Scientist: The target is NGG1p interacting factor NIF3: MLKLIYYVPDENLEDTKNAVFAAGAGGIGEYTNCAWQVLGTGQFKPQEGADPHIGEVGKLEQVEEWRVEILVPDEKAVEVAKALKESHPYEEPAFEFIQLLDIEV

The starting design is an antibody Fv: VH: EVQLVQSGAEVKKPGESLKISCKGSGYDFTFSWSGWVRQMPGKGLEWMGIIFPIASIIRYSPSFQGQVTISADKSITTAYLQWSSLKASDTAMYYCARALGGNGGYLEYWGQGTLVTVSS VL: DIVMTQTPLSSPVTLGQPASISCRSSQSLNERGGVNVLSWLQQRPGQPPRLLIYKASNRASGVPDRFSGSGAGTDFTLKISRVEAEDVGVYYCMQGLPFTYTFGGGTKVEIK

This is the structural model for those sequences.
Amino acid sequence: MLKLIYYVPDENLEDTKNAVFAAGAGGIGEYTNCAWQVLGTGQFKPQEGADPHIGEVGKLEQVEEWRVEILVPDEKAVEVAKALKESHPYEEPAFEFIQLLDIEV
Amino acid sequence: EVQLVQSGAEVKKPGESLKISCKGSGYDFTFSWSGWVRQMPGKGLEWMGIIFPIASIIRYSPSFQGQVTISADKSITTAYLQWSSLKASDTAMYYCARALGGNGGYLEYWGQGTLVTVSS
Amino acid sequence: DIVMTQTPLSSPVTLGQPASISCRSSQSLNERGGVNVLSWLQQRPGQPPRLLIYKASNRASGVPDRFSGSGAGTDFTLKISRVEAEDVGVYYCMQGLPFTYTFGGGTKVEIK
């Protein structure tokens, strides 16, 4: 079992979740469309040669964005990553998969 | 190989409806953006809209919002463009394209085009 | 809307000579992360458009290396190092920022 973590602007939050759900993410037992999200502040500083669409070279930029966390079966990881990349507004979106340990208690 | 095959040329009268098709093969249609582009006779290219079938995401150019309907049928890997009431000014070549990029920002493969002629 | 301005409108070229086409956008096309969301299309007479360049400088599959793209931000250039007879057609730039897509007006390349 993997956890997908990705970052997205507010206007694209629902579209990207729906894309990854349709690709096989977000199932927990008899529940579907399971996700967790938190609104936060992303930051970056464009450097010389960047010529950014948002912000100015040499200045720290801060943008509101959602961090989204969704469970993904191992066998669905490639399909889910593809759906996220294709639905995301950025050409190179920030996302990662984390391998979860199965802990017996 | 990637292929986009569009429906054949149409001759219509003003006020008639029309639905043209674009069948994609050789790629994962369900996980790809499909776009529609208009080219009026002797003119440049105009983006009409795009669709992402897996999540049913549809986005229109402001110039075409409310003027056409974009849809897809995943089971037959086909995108559609339709008019409820054609105008003479809809006379144009219509292309479908498979888009590349995270939001469909590059039109990578193109259909052969569908010529639509609307005249009384 | 992001306005895409192409120059020249027409580029008559002697076979084997270079051609250069300019595209200027009304806003920066540089996404967060350094990607310039600009493509170049070729439309030969009577044919559908064909992707030549994406991300400002990447050649699409099967595109000869005599085609090159450059630029960033608002100013972009398509160059053909040596024009061949098959290069006759209309060339368009396109900006692909999310859901605002617009085309340049086109540049006709022809042999004189």
């Amino acid at each position: 079992m993997l956890k997908l973590i990705y970052y997205v602007p507010d206007e694209n939050l629902e579209d990207t979740k729906n894309a990854v759900f349709a690709a096989g993410a977000g199932g927990i037992g008899e529940y579907t469309n399971c996700a967790w999200q938190v609104l936060g502040t992303g930051q970056f500083k464009p450097q010389e040669g960047a010529d950014p669409h948002i912000g100015e070279v040499g200045k720290l930029e801060q943008v509101e964005e959602w961090r989204v966390e969704i469970l993904v079966p191992d066998e669905k990881a490639v399909e889910v990553a593809k759906a996220l990349k294709e639905s995301h507004p950025y050409e190179e979106p920030a996302f990662e998969f984390i391998q979860l340990l199965d802990i017996e208690v | 190989e990637v292929q986009l095959v569009q429906s054949g040329a149409e001759v219509k009268k003003p006020g008639e409806s029309l639905k043209i098709s674009c069948k994609g093969s050789g790629y994962d249609f369900t996980f790809s953006w499909s776009g529609w582009v208009r080219q009026m006779p002797g003119k440049g290219l105009e983006w009409m809209g795009i669709i992402f079938p897996i999540a049913s995401i549809i986005r229109y150019s402001p110039s075409f919002q409310g003027q056409v309907t974009i849809s897809a049928d995943k089971s037959i890997t086909t995108a559609y463009l339709q008019w409820s009431s054609l105008k003479a000014s809809d006379t144009a070549m219509y292309y479908c394209a498979r888009a590349l990029g995270g939001n469909g920002g590059y039109l990578e493969y193109w259909g052969q085009g569908t010529l639509v002629t609307v005249s009384s | 809307d992001i306005v895409m301005t192409q120059t020249p409108l027409s580029s008559p070229v002697t076979l084997g000579q270079p051609a250069s086409i300019s595209c200027r956008s009304s806003q920066s096309l540089n996404e967060r992360g350094g990607v310039n969301v600009l493509s170049w299309l070729q439309q030969r007479p009577g044919q559908p458009p064909r992707l030549l360049i994406y991300k400002a400088s990447n050649r699409a599959s099967g595109v000869p290396d005599r085609f090159s793209g450059s630029g960033a931000g608002t100013d972009f250039t398509l160059k053909i190092s040596r024009v061949e007879a098959e290069d006759v057609g209309v060339y368009y730039c396109m900006q692909g920022l999310p859901f605002t897509y617009t085309f340049g007006g086109g540049t006709k390349v022809e042999i004189k």

How does it sit on the target?

Colleague: The prediction finds no reliable placement for it. All structures and outcomes here are computed, not measured in an assay. Residues are numbered sequentially along each chain, without an antibody scheme, and each mutant is compared with the reference, the best design so far.

Scientist: If heavy F31->D and heavy Y106->L go in, is the complex more or less stable?

Colleague: Less stable, by prediction. CDR-H1 trades an aromatic ring for a small acid, and CDR-H3 trades one for leucine. Losing ring surface could matter, but neither design has a settled pose, and the two effects can't be separated.

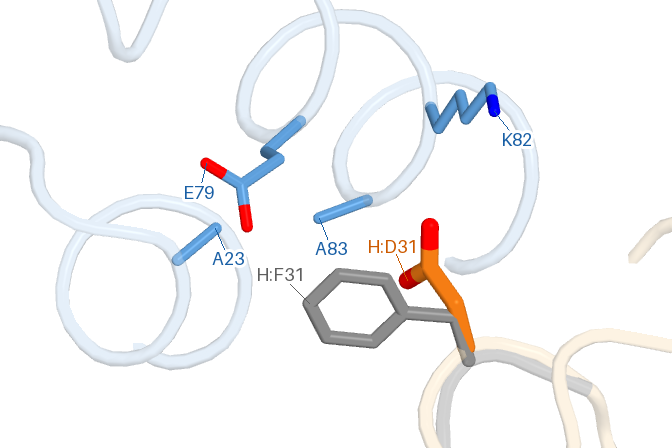
Heavy F31->D near target A23, E79, K82 and A83, with the old side chain gray, the new one orange and target residues blue. Only one of the repeated predictions is pictured each time, with dashes for its possible hydrogen bonds; the text follows the consensus of the predictions, so the two can differ.

Scientist: Would heavy A55->V with light Q27->L tighten or loosen the grip?

Colleague: Loosen it, the model suggests. Both add hydrophobic surface, in CDR-H2 and CDR-L1 respectively. The binder's placement stays uncertain, so no contact explains the drop.

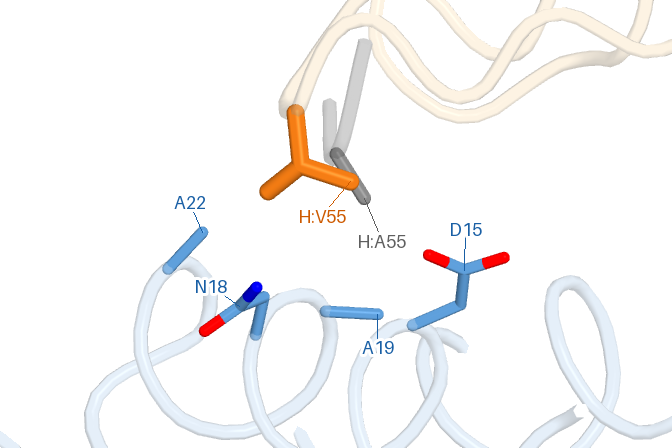
Heavy A55->V with target D15, N18, A19 and A22.

Scientist: I'm deciding whether to order the light R32->Y mutant. Does it bind better or worse than the reference?

Colleague: Worse; predicted binding drops. CDR-L1 loses a positive charge, which might be useful against such an acidic target, though without a dependable pose that is only an inference.

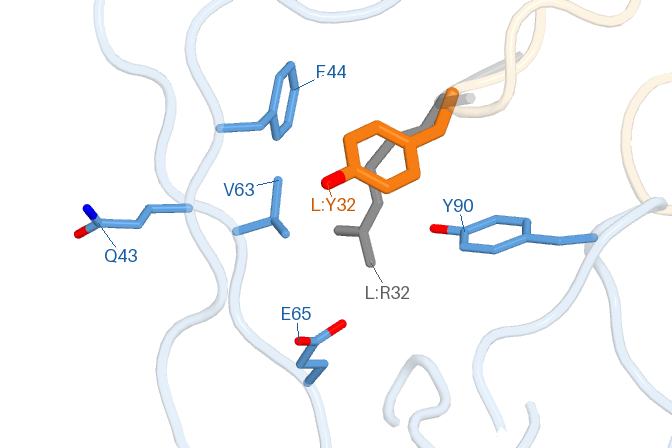
Light R32->Y with target Q43, F44, V63, E65 and Y90.

Scientist: Would heavy F52->Y be a gain or a loss for binding?

Colleague: A predicted loss. This CDR-H2 ring acquires a hydroxyl, which needs room and, if buried, a hydrogen-bond partner. Neither version docks clearly enough to show whether that is the trouble.

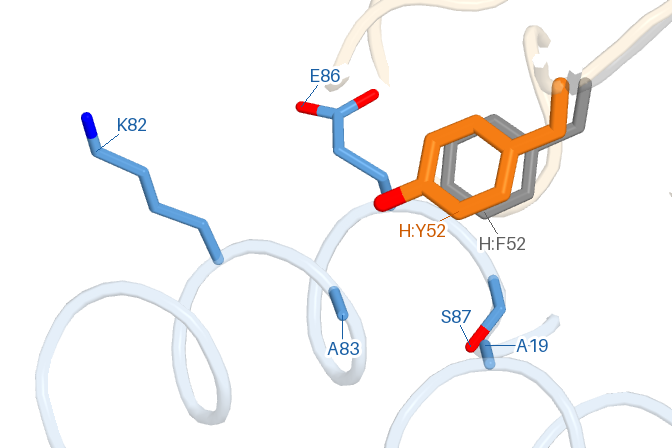
Heavy F52->Y with target A19, K82, A83, E86 and S87.

Scientist: Suppose heavy N103->G and light V37->R are present. Does this become a poorer binder?

Colleague: No, a better one in the model, and it now has a defined pose. Heavy G103 in CDR-H3 hydrogen-bonds backbone to backbone with target E86 and H88. Light R37 in CDR-L1 bonds to the backbone of target P89 and forms a salt bridge with target E91. Glycine plausibly lets the backbones approach, while arginine supplies reach and charge that valine lacks. Neither can take sole credit, and both carry forward in the new reference.

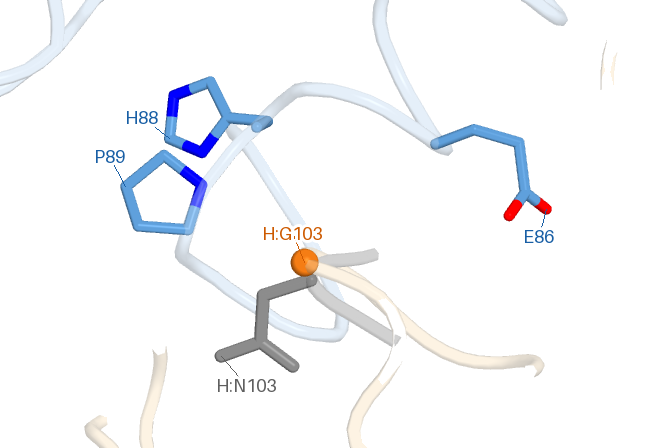
Heavy N103->G with target E86, H88 and P89.

Scientist: With heavy I57->L and light N30->V, is the complex more or less stable?

Colleague: About equally stable, as computed, so neither is kept. Either side chain at heavy 57 rests against target D15. Light N30 contacts target D51 and P52 and hydrogen-bonds to the backbone of D51 and H53, whereas valine only grazes H53. Light S28 and G73 also lose their bonds to that loop, while heavy F52 picks up target A83. The loop contacts may simply be worth little.

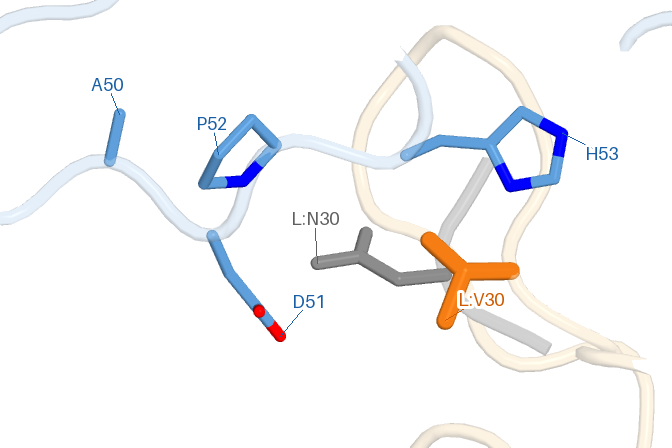
Light N30->V with target A50, D51, P52 and H53.

Scientist: Do heavy F31->W and light R37->Y tighten or loosen the grip?

Colleague: They loosen the predicted grip greatly, and the pose becomes uncertain. In the reference, heavy F31 lies against target helix residues A23, E79, K82 and A83, while light R37 holds target P89 and E91. Tyrosine cannot form that salt bridge, and tryptophan may crowd the helices. Either or both could be responsible.

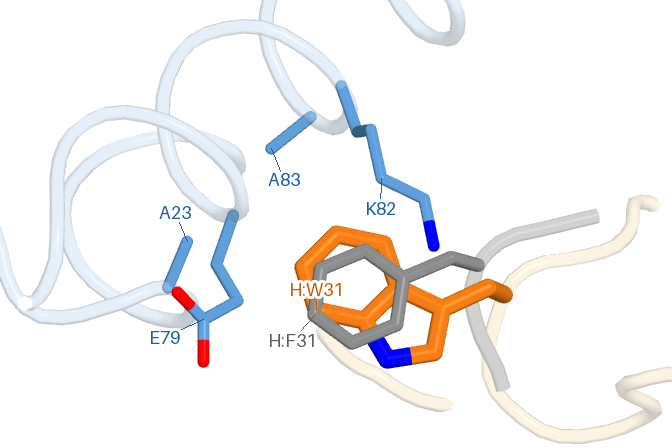
Heavy F31->W with target A23, E79, K82 and A83.

Scientist: If I order heavy G101->H with light N30->S, should I expect better or worse binding?

Colleague: Neither; expect about the same. Heavy G101 only brushes target E86 and E91, while histidine packs against E91. Serine at light 30 keeps no lasting contact with the target's D51 loop. CDR-H3 also rearranges its backbone bonds: heavy G102 switches from target E91 to E86, and heavy G103 releases target E86 and H88. The changes may offset each other, and the reference stands.

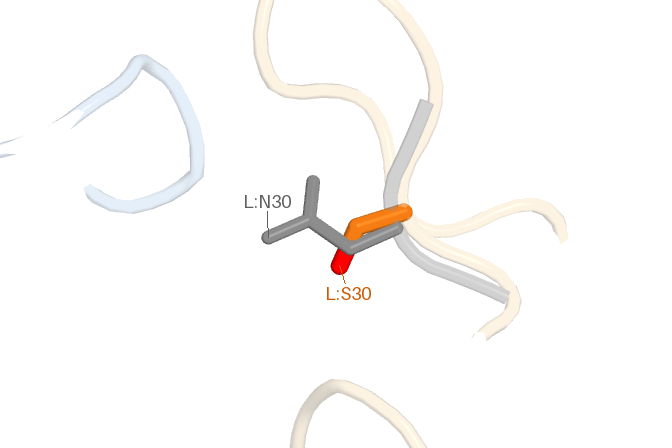
Light N30->S, with the old binder laid onto the new pose and no target residue close enough to draw.

Scientist: Is heavy F52->S a gain or a loss?

Colleague: A large loss in predicted binding. The phenylalanine lies against target E86 and S87, at the end of a helix, and with serine the binder has no clear placement. A small polar side chain probably cannot replace the broad surface of that ring.

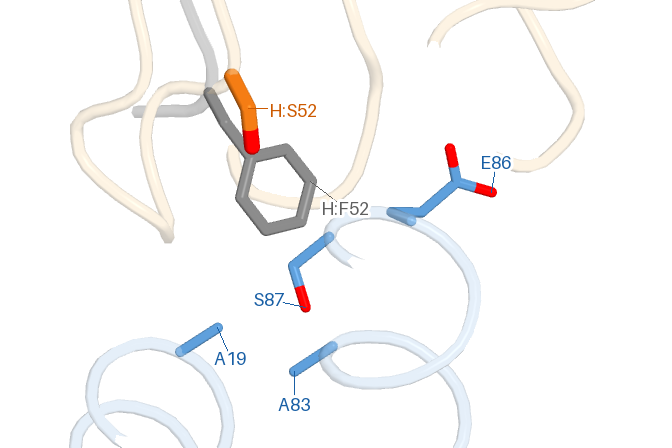
Heavy F52->S with target A19, A83, E86 and S87.

Scientist: Suppose it carries heavy F52->N and light F99->R. Is it a poorer binder?

Colleague: Yes, it is predicted to be poorer, with no trustworthy pose. The ring against target E86 and S87 is gone again, while light F99 in CDR-L3 has only a glancing contact with target N12 to lose. The pair doesn't isolate heavy 52, but together with tyrosine and serine it suggests a preference for a wholly nonpolar ring.

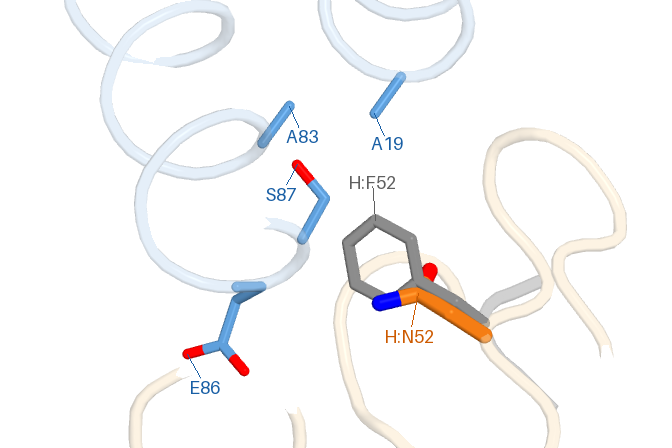
Heavy F52->N with target A19, A83, E86 and S87.

Scientist: Would heavy G102->K and light N30->H make the complex more or less stable?

Colleague: Modelled stability is about equal. Heavy 102 trades a backbone bond to target E91 for packing along target K85, Y90 and E91. Light H30 still touches target D51 and bonds to the backbone of H53. Light R32 gains contacts with target V63 and Y90, but heavy F31 leaves target A23, and light S28 and G73 lose their loop bonds. The exchange seems to net nothing, so neither mutation stays.

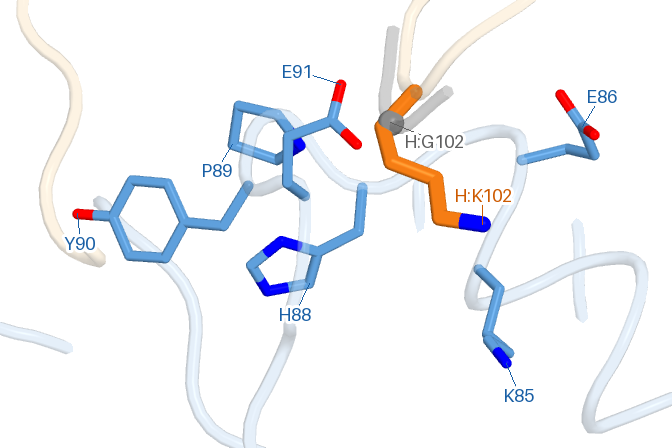
Heavy G102->K with target K85, E86, H88, P89, Y90 and E91.

Scientist: Would heavy I54->W tighten or loosen the grip?

Colleague: Loosen it, according to the prediction. This CDR-H2 isoleucine touches target A22 on a helix, and with tryptophan the pose is no longer well defined. The rigid double ring is probably too bulky there.

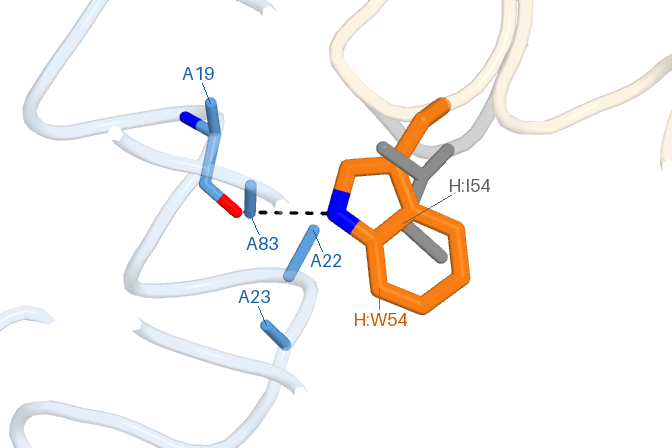
Heavy I54->W with target A19, A22, A23 and A83.

Scientist: What about ordering heavy I54->L? Better or worse than the reference?

Colleague: Much better; predicted binding improves sharply. Leucine keeps the contact with target A22 and extends to A23, which heavy F31 gives up. It is the same size as isoleucine but branches farther from the backbone, so it likely fits these small alanines better without tryptophan's bulk. This mutant becomes the reference.

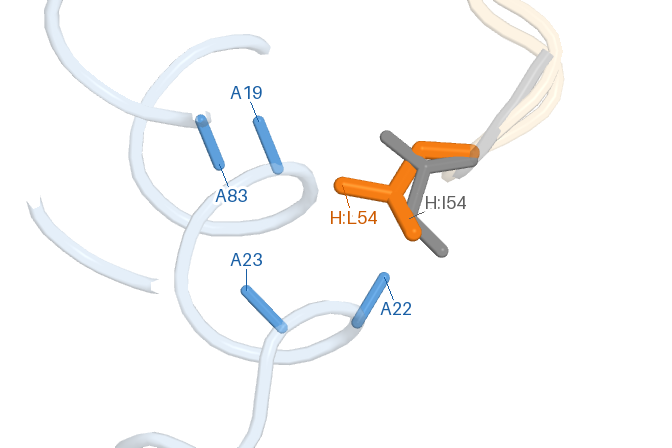
Heavy I54->L with target A19, A22, A23 and A83.

Scientist: Would light P98->N be a gain or a loss?

Colleague: A computed gain. The CDR-L3 proline leans on target P89, whereas asparagine hydrogen-bonds to target E11 and N12, so its amide appears to suit that polar stretch of helix. Light F99 gains packing against target S87 and light R32 against target Y90, while light E31 leaves target E91. Heavy G103 shifts a backbone bond from target E86 to P89. The mutation joins the reference.

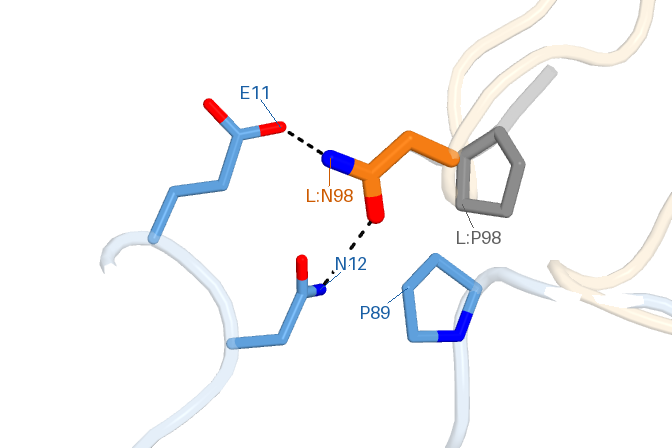
Light P98->N with target E11, N12 and P89.

Scientist: Suppose light N58->W is present. Does binding get poorer?

Colleague: No, it is expected to be about as good as before. Neither residue at this CDR-L2 position makes a persistent contact with the target, so the larger ring apparently has nothing to hold. The asparagine stays.

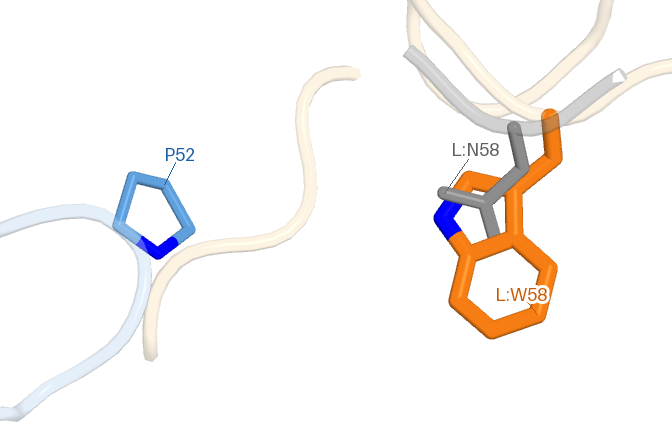
Light N58->W with target P52.

Scientist: If heavy L100->K and heavy G105->E go in, is the complex more or less stable?

Colleague: About equally stable in the prediction. Neither original CDR-H3 residue steadily touches the target, nor does the lysine, while the glutamate brings a like charge near target E91. Light E31 loses its packing against target Y90, and light K55 against target E91, while heavy I57 gains target A19. The contacts don't explain why the likely repulsion has no clear cost. The reference is unchanged.

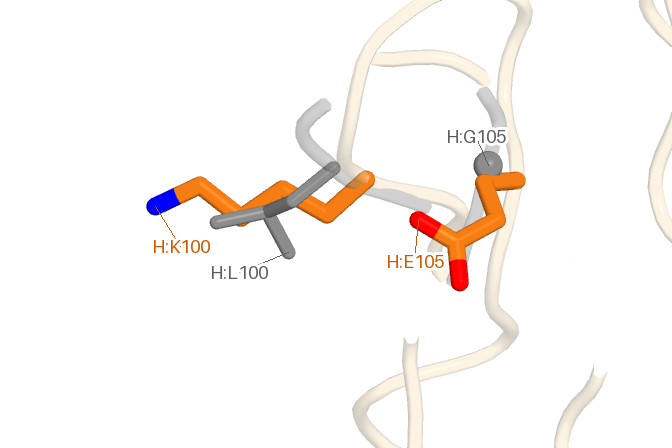
Heavy G105->E and heavy L100->K, with no target residue close enough to draw.

Scientist: Which design ranks best overall?

Colleague: The one with heavy I54->L, heavy N103->G, light V37->R and light P98->N. It has a confidently modelled interface and is predicted to bind far better than the start. Its sequence is: VH: EVQLVQSGAEVKKPGESLKISCKGSGYDFTFSWSGWVRQMPGKGLEWMGIIFPLASIIRYSPSFQGQVTISADKSITTAYLQWSSLKASDTAMYYCARALGGGGGYLEYWGQGTLVTVSS VL: DIVMTQTPLSSPVTLGQPASISCRSSQSLNERGGVNRLSWLQQRPGQPPRLLIYKASNRASGVPDRFSGSGAGTDFTLKISRVEAEDVGVYYCMQGLNFTYTFGGGTKVEIK

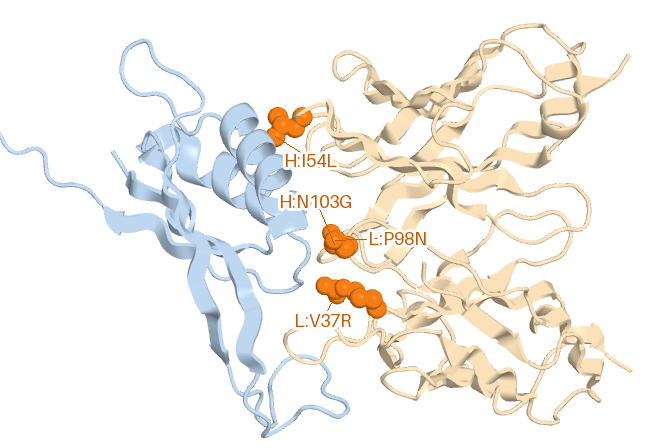
The whole final complex, with the target pale blue, the binder pale orange and side chains that differ from the start as orange spheres.

Scientist: So what does this target want from a binder?

Colleague: On its helices, the predictions favor nonpolar side chains of closely matched shape: leucine at heavy 54 against target A22 and A23, phenylalanine at heavy 52 against target E86, and phenylalanine at heavy 31 against target E79, K82 and A83. Polar partners complete that surface. Heavy D28 pairs with target K82, heavy R59 with target D15, heavy W33 with the backbone of target E86, and light N98 with target E11 and N12.

Along the target loop from H88 to E91, they favor close backbone contact and positive charge. Glycine at heavy 103 bonds to the loop's backbone, and light R37 and K55 form salt bridges with target E91, though the benefit of heavy G103 and light R37 is seen only as a pair. Light R32 lies against target Y90 and pairs with target E65.

The predictions argue against tryptophan at heavy 54 and against small or more polar replacements at heavy 52. Less directly, they discourage replacing heavy F31 or the arginines at light 32 and 37. Mutants changed at light 30 or 58, or at heavy 57, 100, 101, 102 or 105, show little difference in predicted binding, even when they add contacts.